The target is a Rieske 2Fe-2S domain-containing protein from Gemmatimonadota.

Target sequence: MSDFHDVAAIADVAEGEMLAVALANGASVCVFNHRGVIGAVGNLCTHAEFLISDGVLHGDGTLECLWHGARFDCRTGAVRRHPAELPLPVYEVRTQAGRVLVGPRHTSPAPSGP

Starting binder sequence: SKEFKRSVELFLLFYSLKRKARLKGKPGVSEKTISKEAIRLFSRKKPGVSESELEKMLKEILPVYDEITKKYSDEEMHELLLILVQ

Structure prediction before any mutation:
């Protein structure tokens, strides 16, 4: 609880939408709704720090930066298309009483492999 | 050149914004509205380029936009534009 921030109403993040929020510690975070699942990632594209929330959330769960078209997995932050080379940080999310709470960053996920 | 790379980046941003509008179910968003948003986002990313310079660049891009985007798939467009900005 102490590391979670109330950042939005669930109703403010419709399916397929993204919302830029700022955490108390200064982090810019992109809150998204993908097929009813609310998640949160770092809002700065790891290629050129363009805002992810200005981009596209595709139906397959891909986040696309508009600047040079880098793509990321919204659930894991993993890079899906260059020119990005580093994943987006992923934040813990809880929903309570119609609110979205953003918590600490997750540890890096294991590579899915080659 | 630096000027050429800026033009390619602005083209890509405009292209991506039109594609975003289509994906959001708003394919009829005007060229003027997309141009205004492209200038806003480009200026935020590269504040050293004036709005009037960006408007001039868009006037050069837009007459050939439909012809170029008709020739290539989204994936081909991405690959081509990344090569051109390298």
């Amino acid at each position: 609880m102490s590391d979670f921030h109330d950042v939005a109403a669930i109703a403010d993040v419709a399916e397929g939408e993204m919302l830029a929020v700022a955490l108390a510690n200064g982090a810019s975070v992109c809150v998204f709704n993908h097929r009813g699942v609310i998640g949160a990632v770092g809002n700065l594209c790891t290629h050129a720090e363009f805002l992810i929330s200005d981009g596209v959330l595709h139906g397959d769960g891909t986040l696309e930066c508009l600047w040079h078209g880098a793509r990321f997995d919204c659930r894991t932050g993993a890079v899906r298309r260059h020119p990005a080379e580093l994943p987006l940080p992923v934040y813990e999310v809880r929903t309570q009483a119609g609110r979205v709470l953003v918590g600490p960053r997750h540890t890096s996920p294991a590579p899915s492999g080659p | 050149s630096k000027e050429f790379k800026r033009s390619v980046e602005l083209f890509l941003l405009f292209y991506s914004l039109k594609r975003k509008a289509r994906l959001k179910g708003k394919p009829g968003v005007s060229e003027k509205t997309i141009s205004k948003e492209a200038i806003r986002l480009f200026s935020r990313k590269k504040p050293g380029v004036s709005e009037s310079e960006l408007e001039k660049m868009l006037k050069e891009i837009l007459p050939v936009y439909d012809e170029i985007t008709k020739k290539y798939s989204d994936e081909e467009m991405h690959e081509l534009l990344l090569i051109l900005v390298q």

Every structure and outcome described here is a computed prediction, not a laboratory measurement.

## Round 1: L41R

Problem: L41, in the binder's second helix, rests against the target's F50. What does the mutation L41R do?

Solution: It comes out far behind the starting design in the prediction and is dropped. The binder can no longer be placed reliably on the target, so its new contacts are unknown. A charged arginine is probably a poor substitute for leucine against this hydrophobic ring.

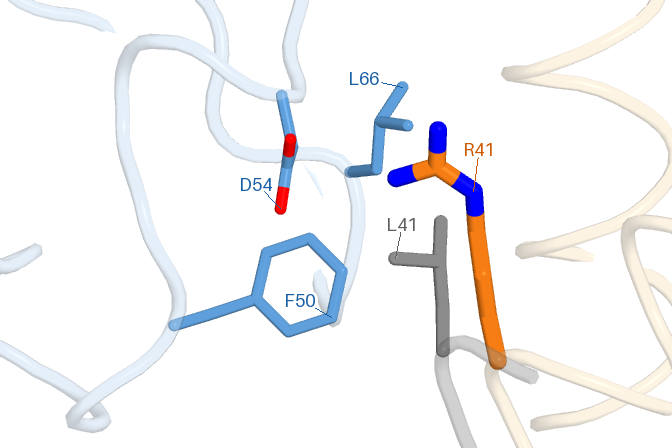
L41R near target F50, D54 and L66, with the old side chain gray, the new one orange and target residues blue. Here and below, any dashes link polar atoms that lie close in one sampled model; only those that persist from model to model count as bonds in the text.

## Round 2: G28N

Problem: G28 lies in a binder loop and makes no lasting contact with the target. How does G28N fare?

Solution: The prediction puts it about level, and the starting design stays. Asparagine finds no partner either, which probably explains why so little changes.

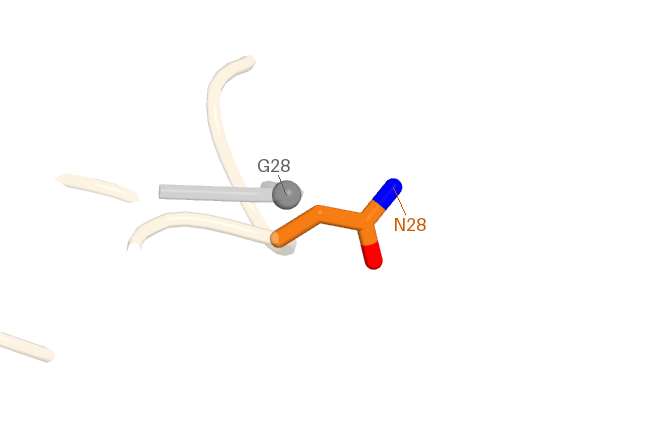
G28N, with no target residue near enough to show.

## Round 3: L17N/L23Q

Problem: In the binder's first helix, L17 packs against target L66, while L23 only grazes target V56 and H58. What follows from L17N/L23Q?

Solution: The pair falls behind and is discarded. N17 hardly reaches L66, and Q23 remains as peripheral as the leucine. Binder R19 also loses its salt bridge to target E64. Poorer hydrophobic cover of L66 is a plausible cause, though the two mutations cannot be judged separately.

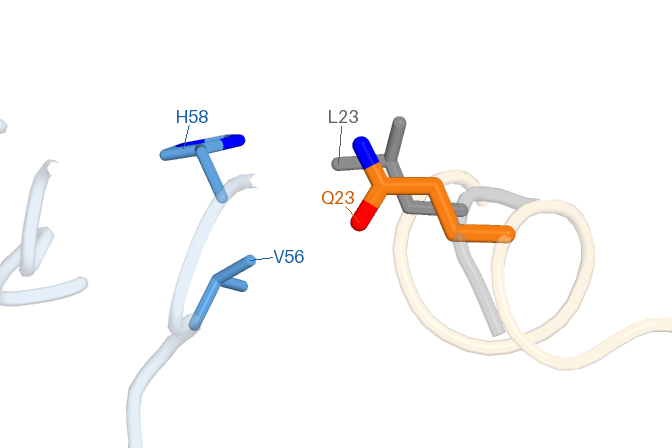
L23Q beside target V56 and H58.

## Round 4: R44N/H78Y

Problem: Binder R44, in the second helix, touches target L51 and forms a salt bridge with D54. Binder H78, in the fourth, lies against target G69 and R81 and hydrogen-bonds to R81 and the H82 backbone. Where does R44N/H78Y land?

Solution: It lands behind in the prediction, so neither mutation is kept. N44 loses touch with the target, and Y78 sits on target H68 and G69 without histidine's hydrogen bonds. Gains elsewhere, including a salt bridge from binder E75 to target R71, apparently fail to cover the combined losses.

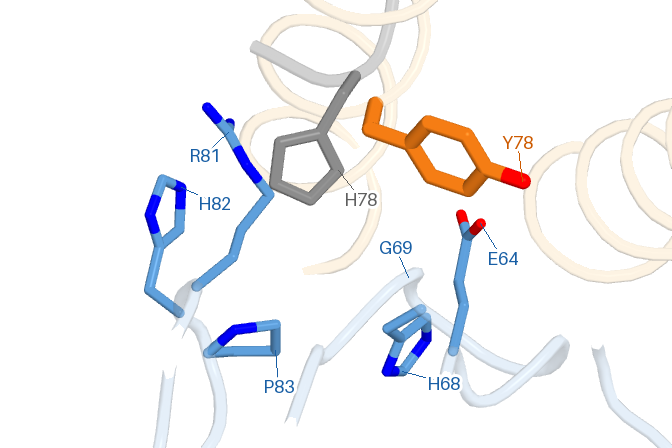
H78Y among target E64, H68, G69, R81, H82 and P83.

## Round 5: L81Q

Problem: L81, in the binder's fourth helix, has no consistent partner on the target. What happens with L81Q?

Solution: It comes out ahead in the prediction and becomes the best design so far. Q81 packs against target H68. Binder S16 gains a hydrogen bond to the target's L66 backbone and binder V85 reaches target H47, although binder E9 loses its hydrogen bond to H68. Glutamine's longer, flexible side chain may reach the histidine ring more easily than leucine does.

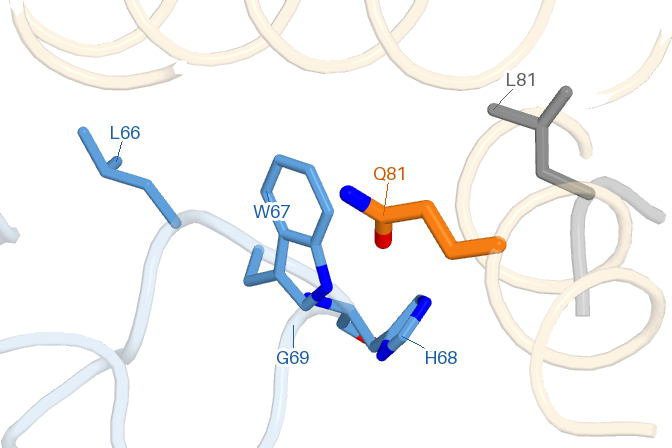
L81Q alongside target L66, W67, H68 and G69.

## Round 6: L82N

Problem: The neighboring binder residue, L82, now leans on target H82 and P83. What is the effect of L82N?

Solution: The two designs finish roughly even, and leucine stays. N82 keeps touching H82 and adds a hydrogen bond to it, but gives up P83. The polar gain may simply offset the lost packing.

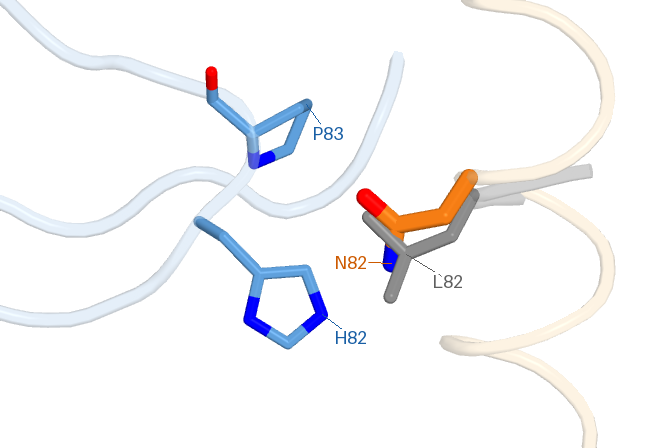
L82N next to target H82 and P83.

## Round 7: K45Q

Problem: K45, in the binder's second helix, lies against target A48, F50 and W67 and hydrogen-bonds to the A48 backbone. How does K45Q compare?

Solution: Glutamine comes out behind, so lysine is retained. Q45 still meets F50 and W67 but loses A48, and binder L41 slips off F50. Lysine probably suits this spot because its long carbon chain can lie along the rings while its amino tip reaches a backbone carbonyl.

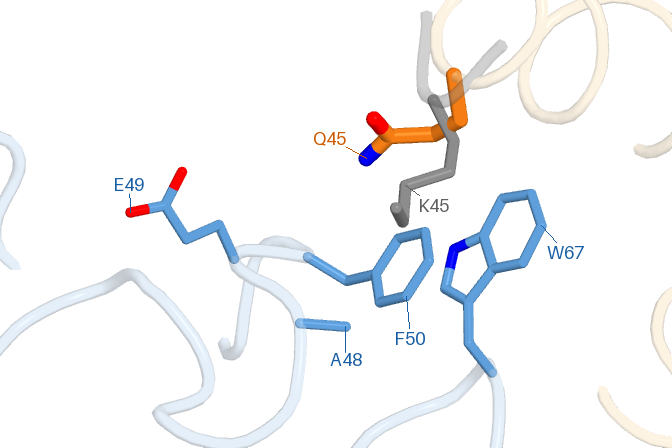
K45Q with target A48, E49, F50 and W67.

## Round 8: R19E/K46R

Problem: Binder R19, in the first helix, forms a salt bridge with target E64 but also sits near the target's positive R71. Binder K46, in a loop, touches target W67. What does R19E/K46R bring?

Solution: The prediction places it far behind, and it is set aside. E19 holds no stable contact, R46 only brushes W67, and binder H78 loses its hydrogen bonds to the target backbone. Reversing the charge facing E64 likely costs more than any relief near R71, though K46R may share the blame.

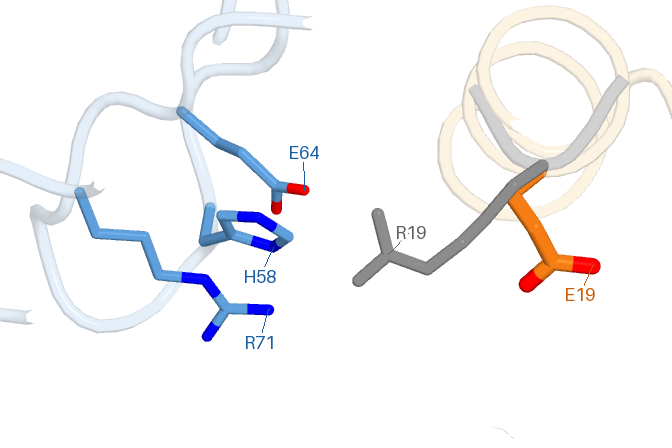
R19E near target H58, E64 and R71.

## Round 9: H78G

Problem: In the best design so far, binder H78 hydrogen-bonds to target R81 and the backbones of H68 and H82, and packs against G69 and R81. What comes of H78G?

Solution: This design trails by a wide margin and is dropped. G78 makes only a glancing contact with R81, and binder L82 comes away from target P83. Removing the side chain seems to remove an anchor, and glycine's flexibility may also loosen the helix.

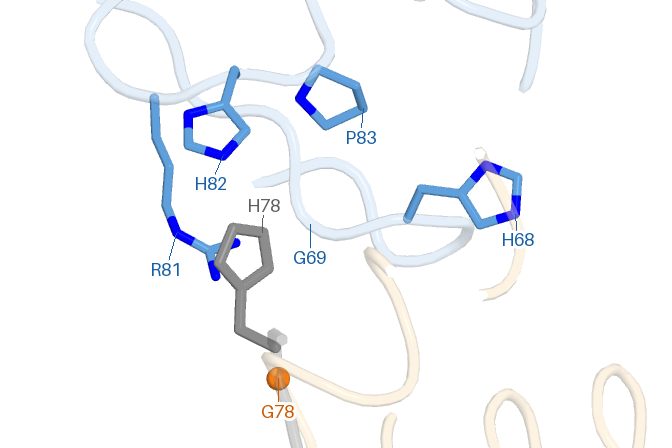
H78G with target H68, G69, R81, H82 and P83.

## Round 10: H78E

Problem: The same binder histidine, bonded to target R81 and nearby backbone, has positively charged target residues around it. How does H78E do?

Solution: It comes out behind in the prediction, and histidine stays. E78 forms a salt bridge with target R71 but keeps none of histidine's contacts. Taken with tyrosine and glycine, this suggests that the site favors a compact ring able to pack and hydrogen-bond at once.

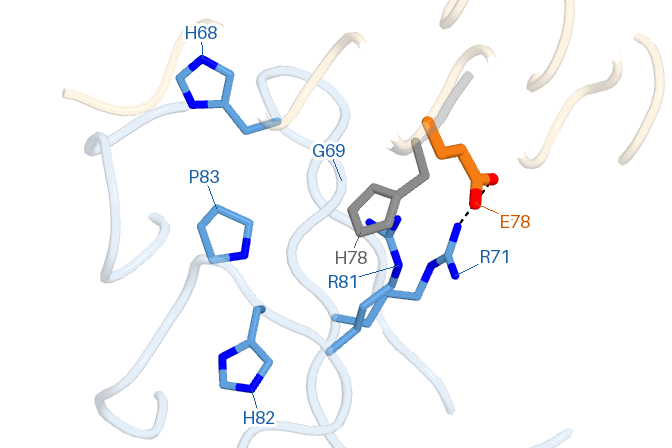
H78E amid target H68, G69, R71, R81, H82 and P83.

## Round 11: L13Q/R40G

Problem: Binder L13, in the first helix, rests on target W67, while binder R40, in the second, just skims target D54. What is the result of L13Q/R40G?

Solution: The pair ends up far behind and is not carried forward. Q13 still touches W67, and G40 has no regular partner. Binder E9 and L17 lose their packing on target W67 and L66, respectively. A polar amide may suit the tryptophan poorly, glycine may destabilize the helix, or both.

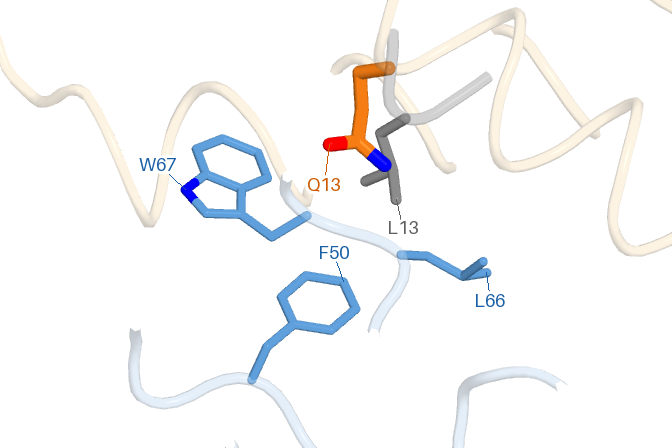
L13Q beside target F50, L66 and W67.

## Round 12: Q81M/L84M

Problem: In the binder's fourth helix, Q81 packs against target H68, which L84 scarcely reaches. Where does Q81M/L84M finish?

Solution: It finishes ahead in the prediction, and both methionines join the best design so far. M81 keeps the H68 contact, while M84 has no lasting one. Binder K20 and L23 settle against target L66 and V56, respectively, though binder H78 loses its hydrogen bond to target R81. Methionine may offer glutamine's reach with a more hydrophobic surface, but neither mutation can be credited alone.

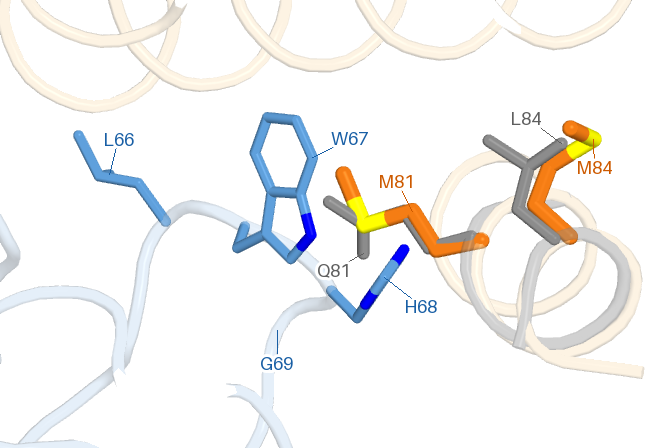
Q81M/L84M near target L66, W67, H68 and G69.

## Round 13: S16A/M81F

Problem: Binder S16, in the first helix, touches target L66 and hydrogen-bonds to its backbone, and binder M81 lies on target H68. What does S16A/M81F do?

Solution: It slips behind, so serine and methionine remain. A16 still meets L66 but lacks the hydroxyl for the bond, and F81 does not hold contact with H68. Binder H78 also loses its bond to the H68 backbone. A rigid ring may fit less well than a flexible chain at position 81, although the alanine could contribute too.

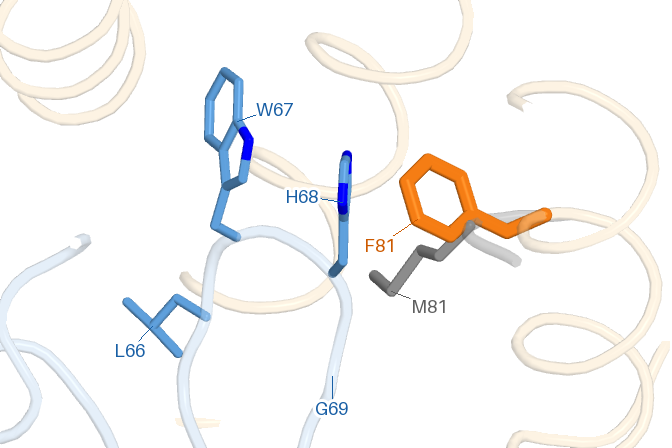
M81F alongside target L66, W67, H68 and G69.

## Round 14: L17F

Problem: Binder L17 sits against target L66. How does L17F, which stays hydrophobic but adds bulk, turn out?

Solution: Phenylalanine comes out far behind in the prediction and is discarded. F17 still packs against L66, so its own contact does not explain the drop. Binder E9, K20 and R44 lose their packing on target W67, L66 and L51, respectively, hinting that the ring shifts the surrounding interface.

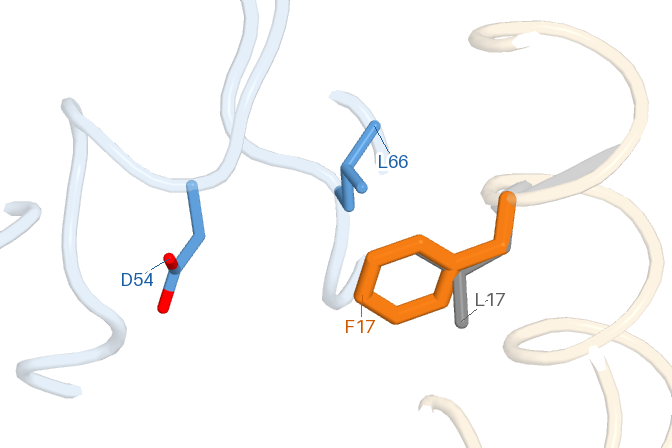
L17F next to target D54 and L66.

## Round 15: R40W

Problem: Binder R40 has only a faint contact with target D54. What happens with R40W?

Solution: The design drops far behind, and arginine stays. W40 finds no stable partner, and binder R44, a helical turn away, loses both its packing on target L51 and its salt bridge to D54. The harm is probably indirect, with the bulky ring disturbing its neighbor.

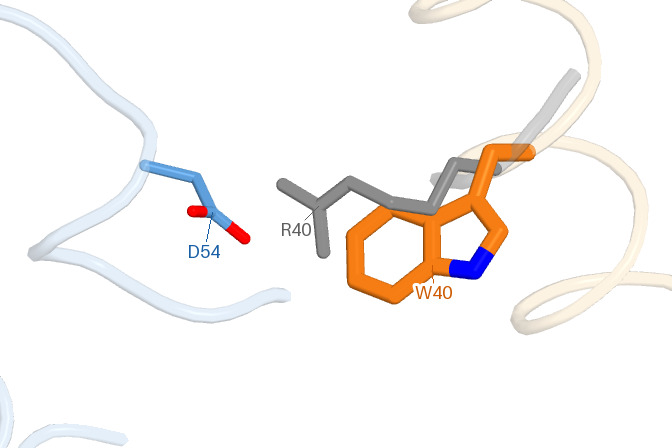
R40W near target D54.

## Round 16: L12Y

Problem: L12, in the binder's first helix, touches target H68 in the starting design but has no consistent contact in the best design so far. How does L12Y fare?

Solution: Tyrosine comes out ahead in the prediction and is kept. Y12 packs against target H68 and G69, and binder E9 regains its packing and hydrogen bond with H68. Some contacts go, including the bond from binder S16 to the target's L66 backbone. The larger ring probably spans a gap that leucine leaves open.

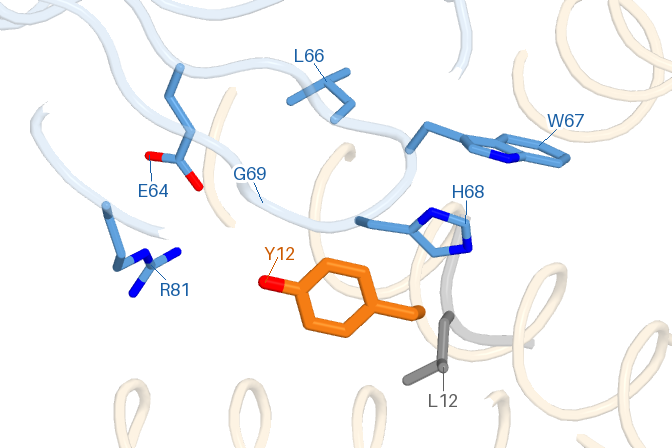
L12Y among target E64, L66, W67, H68, G69 and R81.

## The resulting design

The overall best is the round 16 design, which carries L12Y/L81M/L84M relative to the start. It comes out far ahead of the starting design, with a confidently predicted interface.

Final binder sequence: SKEFKRSVELFYLFYSLKRKARLKGKPGVSEKTISKEAIRLFSRKKPGVSESELEKMLKEILPVYDEITKKYSDEEMHELMLIMVQ

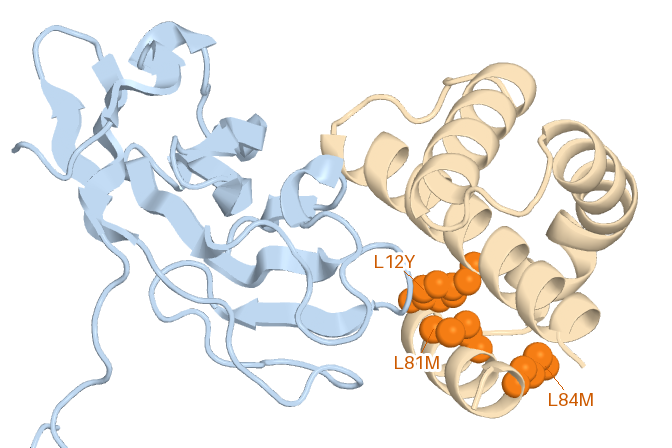
The whole final complex, with the target pale blue, the binder pale orange and side chains that differ from the start as orange spheres.

## What this target wants from a binder

The predictions favor a binder that closely covers the target loop from L66 to G69. On the binder's first helix, that means tyrosine at 12 against target H68 and G69, and leucines at 13 and 17 against target W67 and L66. On the fourth, it means a long, flexible side chain such as methionine or glutamine at 81, and histidine at 78 to hydrogen-bond with the target backbone. Binder position 82 is more tolerant, accepting leucine or asparagine.

Against target F50, the favored binder residues are a hydrophobic leucine at 41 and a lysine at 45 that also reaches the target's A48 backbone. Positive side chains meet the target's acidic residues: binder R19, K24 and R44 pair with E64, E17 and D54, respectively, though none of these is tested alone.

The predictions argue against arginine at binder position 41, an aromatic ring at 17, glutamine at 45, and trading H78 for glycine or a salt bridge. They also disfavor paired mutations that put polar residues at 13 or 17 or remove the positive charge at 19 or 44. Even a residue as lightly engaged as binder R40 deserves care, since tryptophan there is predicted to cost its neighbors their contacts.